The target is the sulfate transporter/antisigma-factor antagonist STAS from Planctomycetaceae: MIQTSYETEVEADTIVVGFREISRFYCDGLGQELQAELEREEFARCKHILVDCEQLHYANSQFVEVLLRLSRLCEEKEGRFALCCLQDFLQQVFQVTRLESRWPVYASRDAALTELNGS

The starting antibody Fv, numbered sequentially along each chain: VH: EVQLQESGPSLVKPSQTLSLTCSVTGDSITRGNWNWIRKFPGNKLEYMGYISGFGWIYYNPSLKSRISITRDTSKNQYYLQLNSVTTEDTATYYCARDDEDSGLAYWGQGTTLTVSS VL: DVLMTQTPLSLPVSLGDQASISCRSSQSLVLEFVDNKLEWYLQKPGQSPKLLIYKASNRYSGVPDRFSGSGSGTDFTLKISRVEAEDLGVYYCFQSSHVPSTFGAGTKLELK

In silico complex, binder last:
């Protein structure tokens, strides 16, 4: 199975986390690994996290655990957590779990960054 | 504490647009999810859709071409529009709030809307 | 769409009886992301529906303990241990594990 991979970028005060695709069989430990990476000094000034789902067409329940971990990191820094670019599958997941009542979801990355960094 | 109240016309003609308002007191509509449900004659319930506290919108696919749910956070109100109505849209319409961990815990009293030529 | 089948559709009782209402879903409500998002509502004449049970077995705040929910997957049951006059009305099950969310047809609890 293809291992889960992610990319991180910094845009002003926001860390943008992009996932290519999450395999159900290889999501174990991803939350811990990503949390450790985002706690490194190079991200210390960033308060906000944006999860960009443009390339993420499938996920499993461990993905929700990753989102919860990232949300807690933002809370610890008194920052904000958001998502953008949900594809069809994740839109349905959010509808049944009602996760969009917990976190804002934007249609585009630019809309999300404007709101997060422009406060 | 949270209270919801539906308002709007009681009669709409076929092919017109049904428009209803849900007025909310006791909490901000920027929190929770804000739903529309209707009950047909004969007691059948249908879930229509919601708008989230952050403005995300869901529509039941059976209504997707005709339904619109919007809000005005400054008035603490959210709205239902249903286009091109027929007599089959005659129902009692409810607005309701849910939180992510429980069901539809807060309901308005309902408003009956008749579609008749 | 997931079909929610309630039985019986009408349940005549005497006050003090135990009542049992069944709800069956056409697909399992246990999924990867959600587990048994099944709710029970009571609607009395002239009133709005009221939430009784969520997540199949959790009583909502203020609901008397004579109401209990059970079941998992496709088969769910609401029990009332001793029916009181205030319990009369139409009971609906409702699933939100699948999109779109769907209601059962209702069970009318009424006096013999």
């Amino acid at each position: 199975m293809i291992q889960t991979s992610y990319e991180t970028e910094v845009e002003a005060d926001t860390i943008v986390v992009g996932f290519r695709e999450i395999s159900r069989f290889y999501c174990d430990g991803l939350g811990q690994e990503l949390q450790a990476e985002l706690e490194r000094e190079e991200f210390a000034r960033c308060k906000h996290i944006l999860v960009d789902c443009e390339q993420l067409h499938y996920a499993n329940s461990q993905f929700v655990e990753v989102l919860l971990r990232l949300s807690r990191l933002c809370e610890e820094k008194e920052g904000r957590f958001a998502l953008c670019c949900l594809q069809d599958f994740l839109q349905q997941v959010f509808q049944v779990t009602r996760l969009e009542s917990r976190w804002p979801v934007y249609a585009s990355r630019d809309a999300a960054l404007t709101e997060l960094n422009g406060s | 504490e949270v209270q919801l109240q539906e308002s709007g016309p009681s009669l709409v003609k076929p092919s017109q647009t049904l428009s209803l308002t849900c007025s909310v007191t006791g909490d901000s509509i920027t929190r929770g999810n804000w739903n529309w449900i209707r009950k047909f004659p004969g007691n059948k319930l249908e879930y229509m859709g919601y708008i989230s506290g952050f403005g995300w919108i869901y529509y039941n696919p059976s209504l997707k071409s005709r339904i619109s749910i919007t809000r005005d956070t400054s008035k603490n109100q959210y709205y239902l529009q249903l286009n091109s109505v027929t007599t089959e849209d005659t129902a009692t319409y409810y607005c309701a709030r849910d939180d992510e961990d429980s069901g539809l815990a807060y309901w308005g009293q309902g408003t009956t809307l008749t579609v008749s030529s | 769409d997931v079909l929610m089948t309630q039985t019986p559709l009408s349940l005549p009782v005497s006050l003090g009886d135990q009542a049992s209402i069944s709800c069956r879903s056409s697909q399992s409500l246990v999924l990867e992301f959600v587990d048994n998002k099944l709710e029970w509502y009571l609607q009395k004449p002239g009133q709005s529906p009221k939430l009784l049970i969520y997540k199949a077995s959790n009583r909502y705040s203020g609901v008397p303990d004579r109401f209990s929910g059970s079941g998992s997957g496709t088969d769910f049951t609401l029990k009332i241990s001793r029916v009181e006059a205030e319990d009369l009305g139409v009971y609906y099950c409702f699933q939100s594990s699948h999109v779109p969310s769907t209601f059962g047809a209702g069970t009318k609890l009424e006096l013999k």

Every structure and binding outcome here is a computer prediction rather than a measurement.

Light Val99, in CDR-L3, only grazes the target's Gln92, Gln95 and Val96. Does Val99Thr enhance predicted affinity over the starting design? No, the two are comparable, so valine stays. Threonine has much the same shape and makes the same faint contacts, which suggests that a hydroxyl matters little at this edge of the interface.

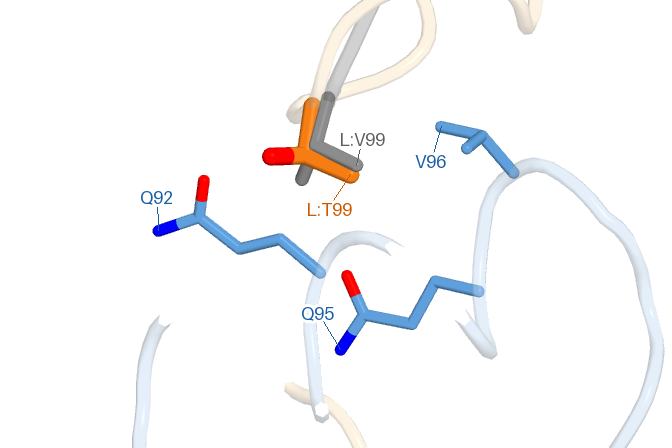
Light Val99Thr beside the target's Gln92, Gln95 and Val96, with the old side chain in gray, the new one in orange and target residues in blue. Here and below, any dashes link polar atoms that lie close in one sampled model; only those that persist from model to model count as bonds in the text.

Light Phe33, in CDR-L1, rests against the target's Asn60, Ser61, Val64, Phe89 and Val93. Is Phe33His likely to hurt the interaction? Yes, the prediction is far worse, and the swap is dropped. The candidate has no reliable placement on the target, so its contacts are unknown. Histidine's smaller, more polar ring probably makes a poor partner for this largely hydrophobic patch.

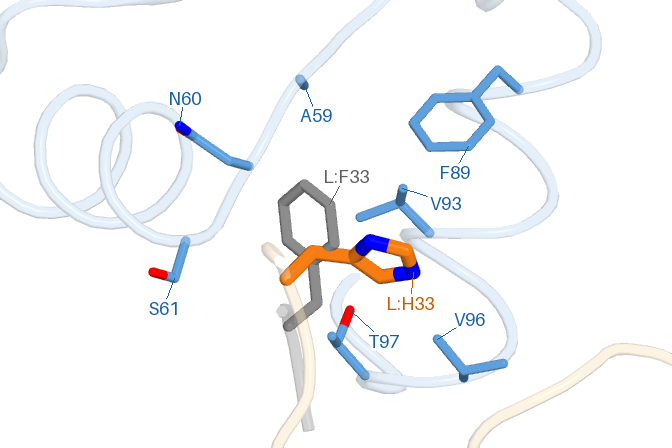
Light Phe33His with the target's Asn60, Ser61, Phe89 and Val93.

Does predicted binding get worse or better with light Phe33Glu, which puts an acid in place of that same ring? Much worse, again with no trustworthy bound structure, so phenylalanine remains. Burying a carboxylate among the target's Val64, Phe89 and Val93 would strip away its water without offering a positive charge in return, a plausible reason for the loss.

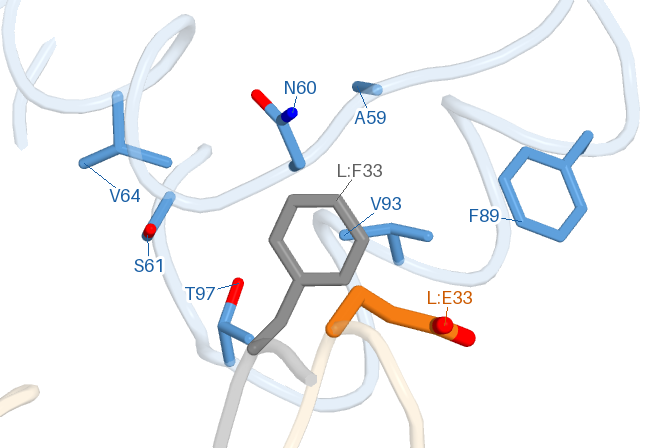
Light Phe33Glu with the target's Ser61, Val64, Phe89 and Val93.

Light Ser97, in CDR-L3, just brushes the target's Val96. Would the Ser97Asn candidate bind less well than the best design so far? Yes, it is predicted to bind far less well and is set aside. Its position on the target is uncertain, and serine's faint contact doesn't explain so large a drop. Perhaps the loop has little room for a bigger side chain.

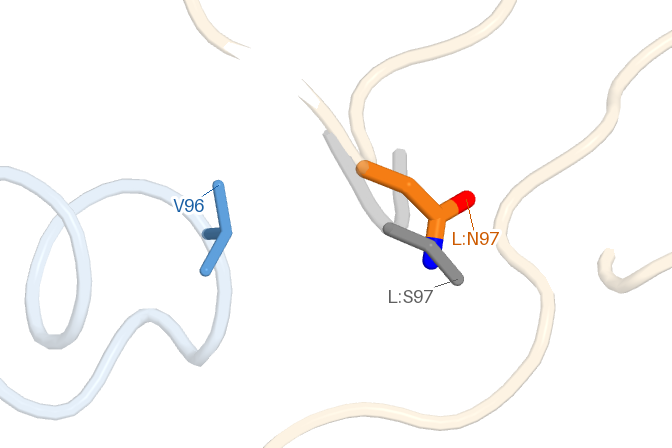
Light Ser97Asn near the target's Val96.

Heavy Trp56, in CDR-H2, lies across the target's Leu86, Gln91, Glu100 and Val105. Does Trp56Thr enhance modelled affinity? Yes, and this candidate becomes the best design so far. Threonine keeps only the contact with Glu100, while heavy Asn35 gains a hydrogen bond to the target's Arg98. Removing the bulky ring may let the heavy chain settle more comfortably. A residue can touch a lot of surface without being the best fit.

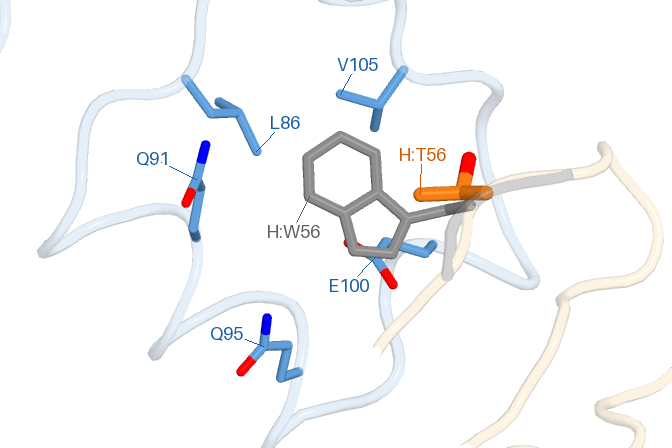
Heavy Trp56Thr with the target's Leu86, Gln91, Glu100 and Val105.

Light Glu32, in CDR-L1, sits against the target's Asn60 and Ser61 and hydrogen bonds to both the backbone and side chain of Ser61. Is Glu32His likely to hurt the interaction? Yes, the predicted loss is large, and glutamate stays. No dependable arrangement of the complex emerges. A flexible carboxylate is well suited to accepting hydrogen bonds, and histidine's rigid ring probably cannot reproduce that geometry.

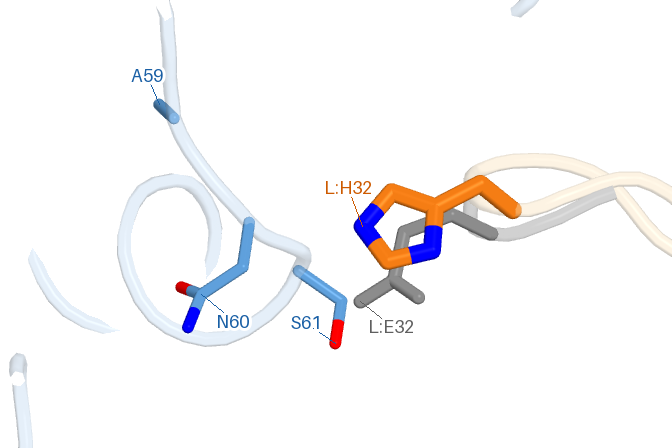
Light Glu32His with the target's Ala59, Asn60 and Ser61.

Heavy Asn33, in CDR-H1, makes only glancing contact with the target's Arg98 and Ser101. Does binding get worse or better with Asn33Arg? Better, by the prediction, so arginine joins Thr56 in the best design so far. It hydrogen bonds to the backbone of the target's Gln95, forms a salt bridge with Glu100 and leans against Arg98. That brings like charges close together, and the target's Arg98 loses its hydrogen bonds to heavy Asn35 and Tyr47 and its packing with heavy Tyr50. Arginine's longer reach apparently earns more than these changes cost.

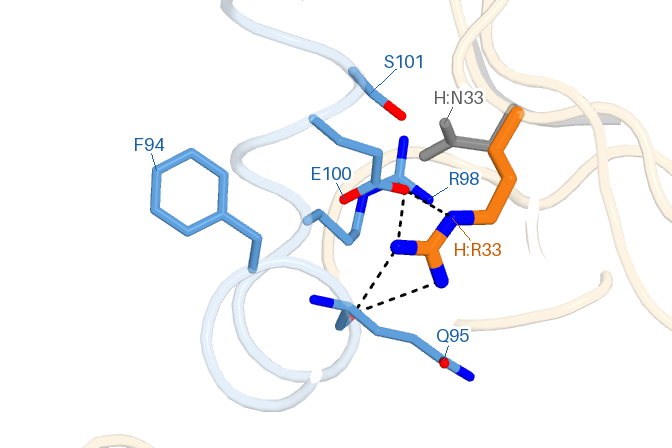
Heavy Asn33Arg with the target's Gln95, Arg98, Glu100 and Ser101.

Heavy Phe54, in CDR-H2, covers the target's Ser101, Arg102, Trp103 and Pro104. Would Phe54Val bind less well than the best design so far? Yes, its computed binding is weaker, and the ring is kept. Valine reaches only Ser101 and Pro104. Heavy Ser52 picks up contact with the target's Ser101 and heavy Thr56 bonds to the backbone of Glu100, but light Glu32 loses packing and a hydrogen bond at the target's Ser61. A short branched side chain seems unable to replace the broad aromatic face.

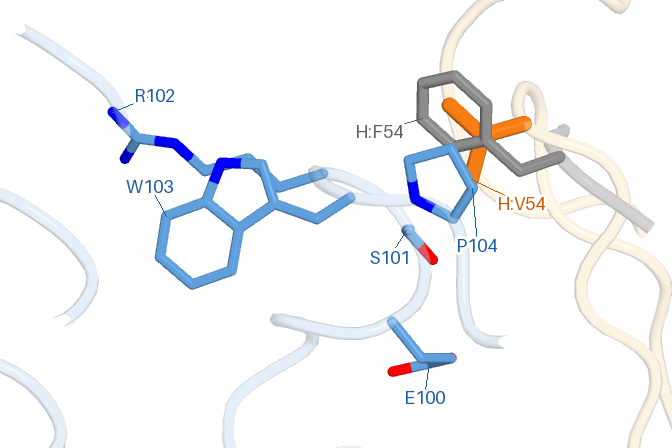
Heavy Phe54Val with the target's Ser101, Arg102, Trp103 and Pro104.

Light Ser97 still sits at the fringe of the target's Val96. Does Ser97Thr enhance predicted affinity? No, it is diminished, though less severely than with asparagine, and serine stays. Threonine makes the same slight contact, so the interface offers no explanation. Both replacements are larger than serine, which is consistent with a cramped spot in the antibody itself.

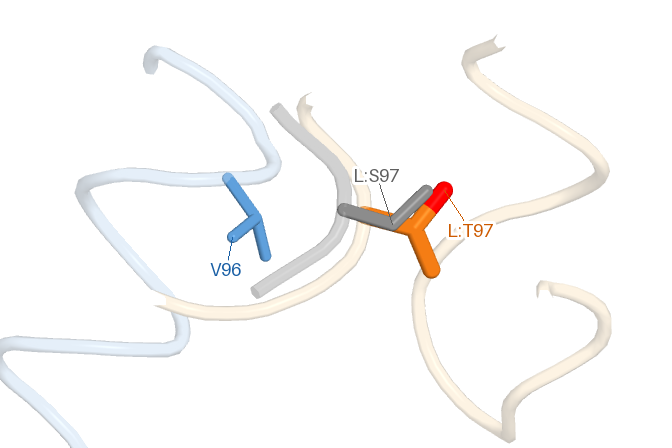
Light Ser97Thr near the target's Val96.

Heavy Ser52, in CDR-H2, hydrogen bonds to the backbone of the target's Glu100. Is Ser52Thr likely to hurt the interaction? No, it is expected to help, and it is carried forward with Arg33 and Thr56. Threonine trades the hydrogen bond for packing against the target's Glu100 and Ser101. Meanwhile, Glu100 loses its salt bridge with heavy Arg33 and its packing with heavy Tyr50. The added methyl group may fill a small gap, although the contacts alone don't clearly account for the gain.

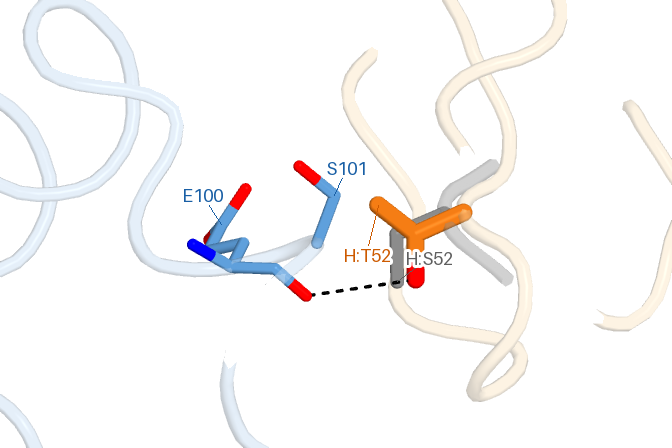
Heavy Ser52Thr with the target's Glu100 and Ser101.

Light Tyr60, in CDR-L2, has no lasting contact with the target. Does binding get worse or better with Tyr60Phe? Most likely neither, according to the prediction, so tyrosine remains. Phenylalanine also stays clear of the target, and the missing hydroxyl presumably had no part in the interface.

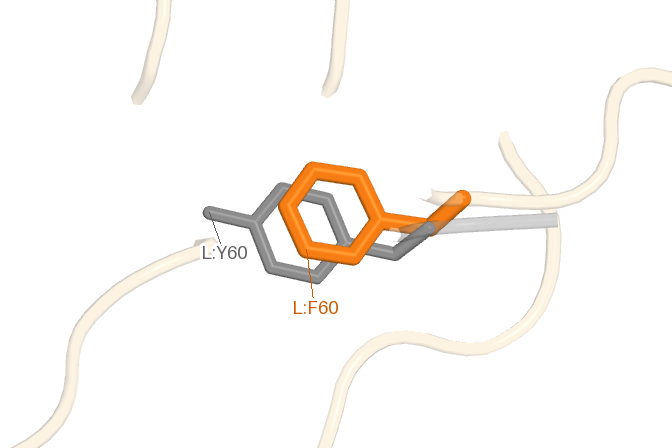
Light Tyr60Phe, with no target residue near enough to be drawn.

Heavy Gly32, in CDR-H1, skims the target's Ser101. Would Gly32Asn bind less well than the best design so far? No, it is modelled to bind about as well, and the swap is not adopted. Asparagine is just as loosely in touch with Ser101. There seems to be room for the side chain, but little for it to grip.

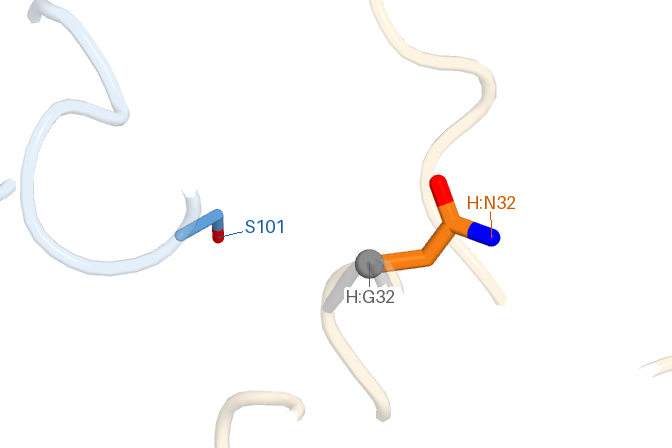
Heavy Gly32Asn near the target's Ser101.

Light Phe33 still occupies the patch formed by the target's Asn60, Ser61, Val64, Phe89 and Val93. Does Phe33Trp enhance computed affinity? No, it is comparable, and phenylalanine keeps its place. Tryptophan hydrogen bonds to the backbone of the target's Ala59 and extends its packing to Ala59, Phe63, Leu90 and Thr97, while letting go of Phe89. Taken with histidine and glutamate, this suggests the patch needs a large hydrophobic ring, and that phenylalanine is already enough.

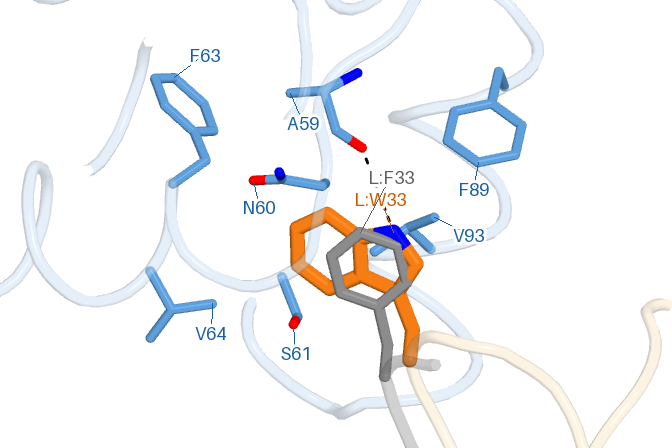
Light Phe33Trp with the target's Ala59, Ser61, Phe63, Val64, Phe89 and Val93.

Heavy Asp98, in CDR-H3, forms a salt bridge with the target's Arg98. Is Asp98Glu likely to hurt the interaction? No, predicted binding stays about the same, so aspartate is retained. Glutamate preserves the salt bridge and adds packing against Arg98, which also gains a hydrogen bond to the backbone of heavy Glu100. The charge pairing probably matters more than the length of the acid supplying it.

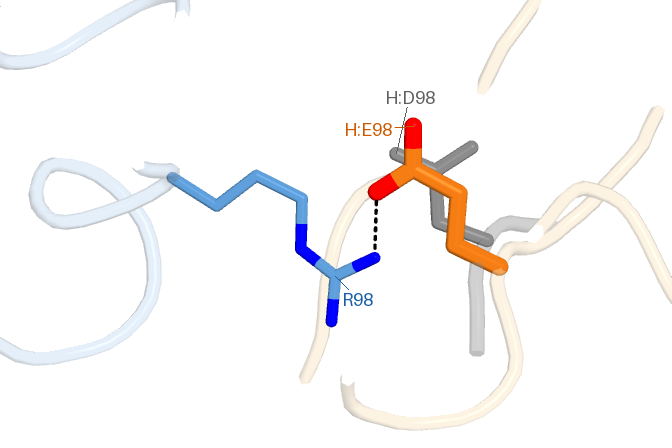
Heavy Asp98Glu with the target's Arg98.

The best design overall carries heavy Asn33Arg, Ser52Thr and Trp56Thr, with the light chain unchanged. It is predicted to bind far better than the starting design, through a confidently modelled interface.

Its sequence is: VH: EVQLQESGPSLVKPSQTLSLTCSVTGDSITRGRWNWIRKFPGNKLEYMGYITGFGTIYYNPSLKSRISITRDTSKNQYYLQLNSVTTEDTATYYCARDDEDSGLAYWGQGTTLTVSS VL: DVLMTQTPLSLPVSLGDQASISCRSSQSLVLEFVDNKLEWYLQKPGQSPKLLIYKASNRYSGVPDRFSGSGSGTDFTLKISRVEAEDLGVYYCFQSSHVPSTFGAGTKLELK

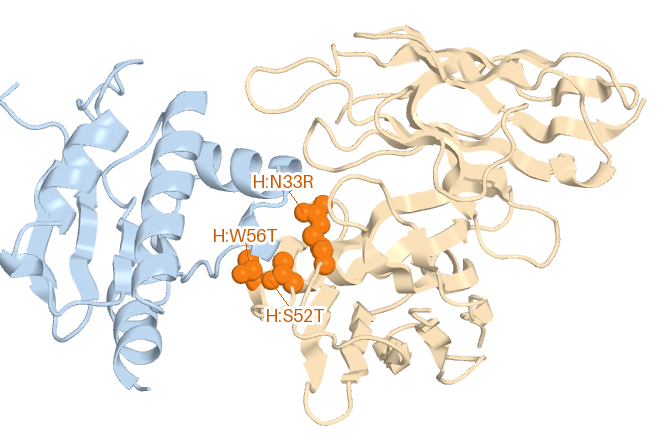
The final complex, with the target in pale blue, the antibody in pale orange and the side chains that differ from the start as orange spheres.

What does this target want from a binder? On the light chain, the predictions favor a large hydrophobic aromatic at position 33, phenylalanine or tryptophan, against the patch around the target's Val64 and Val93. They also favor glutamate at light 32, bonding to the backbone of the target's Ser61. Light Val34 and Lys37 meet the target's Val96, though neither was varied.

On the heavy chain, they favor arginine at 33 reaching the backbone of the target's Gln95, compact threonines at 52 and 56 against its Glu100, and phenylalanine at 54 over the stretch from Ser101 to Pro104. Either acid at heavy 98 pairs with the target's Arg98. Heavy Tyr50 and Tyr58, both untested, contact the target's Glu100 and Gln95 respectively.

The predictions argue against histidine or glutamate at light 33, histidine at light 32, enlarging light Ser97, shrinking heavy Phe54 to valine and keeping a bulky tryptophan at heavy 56. The swaps tried at light 60, light 99 and heavy 32 make little difference. Throughout, how well a side chain suits its spot appears to be a better guide than how much of the target it touches.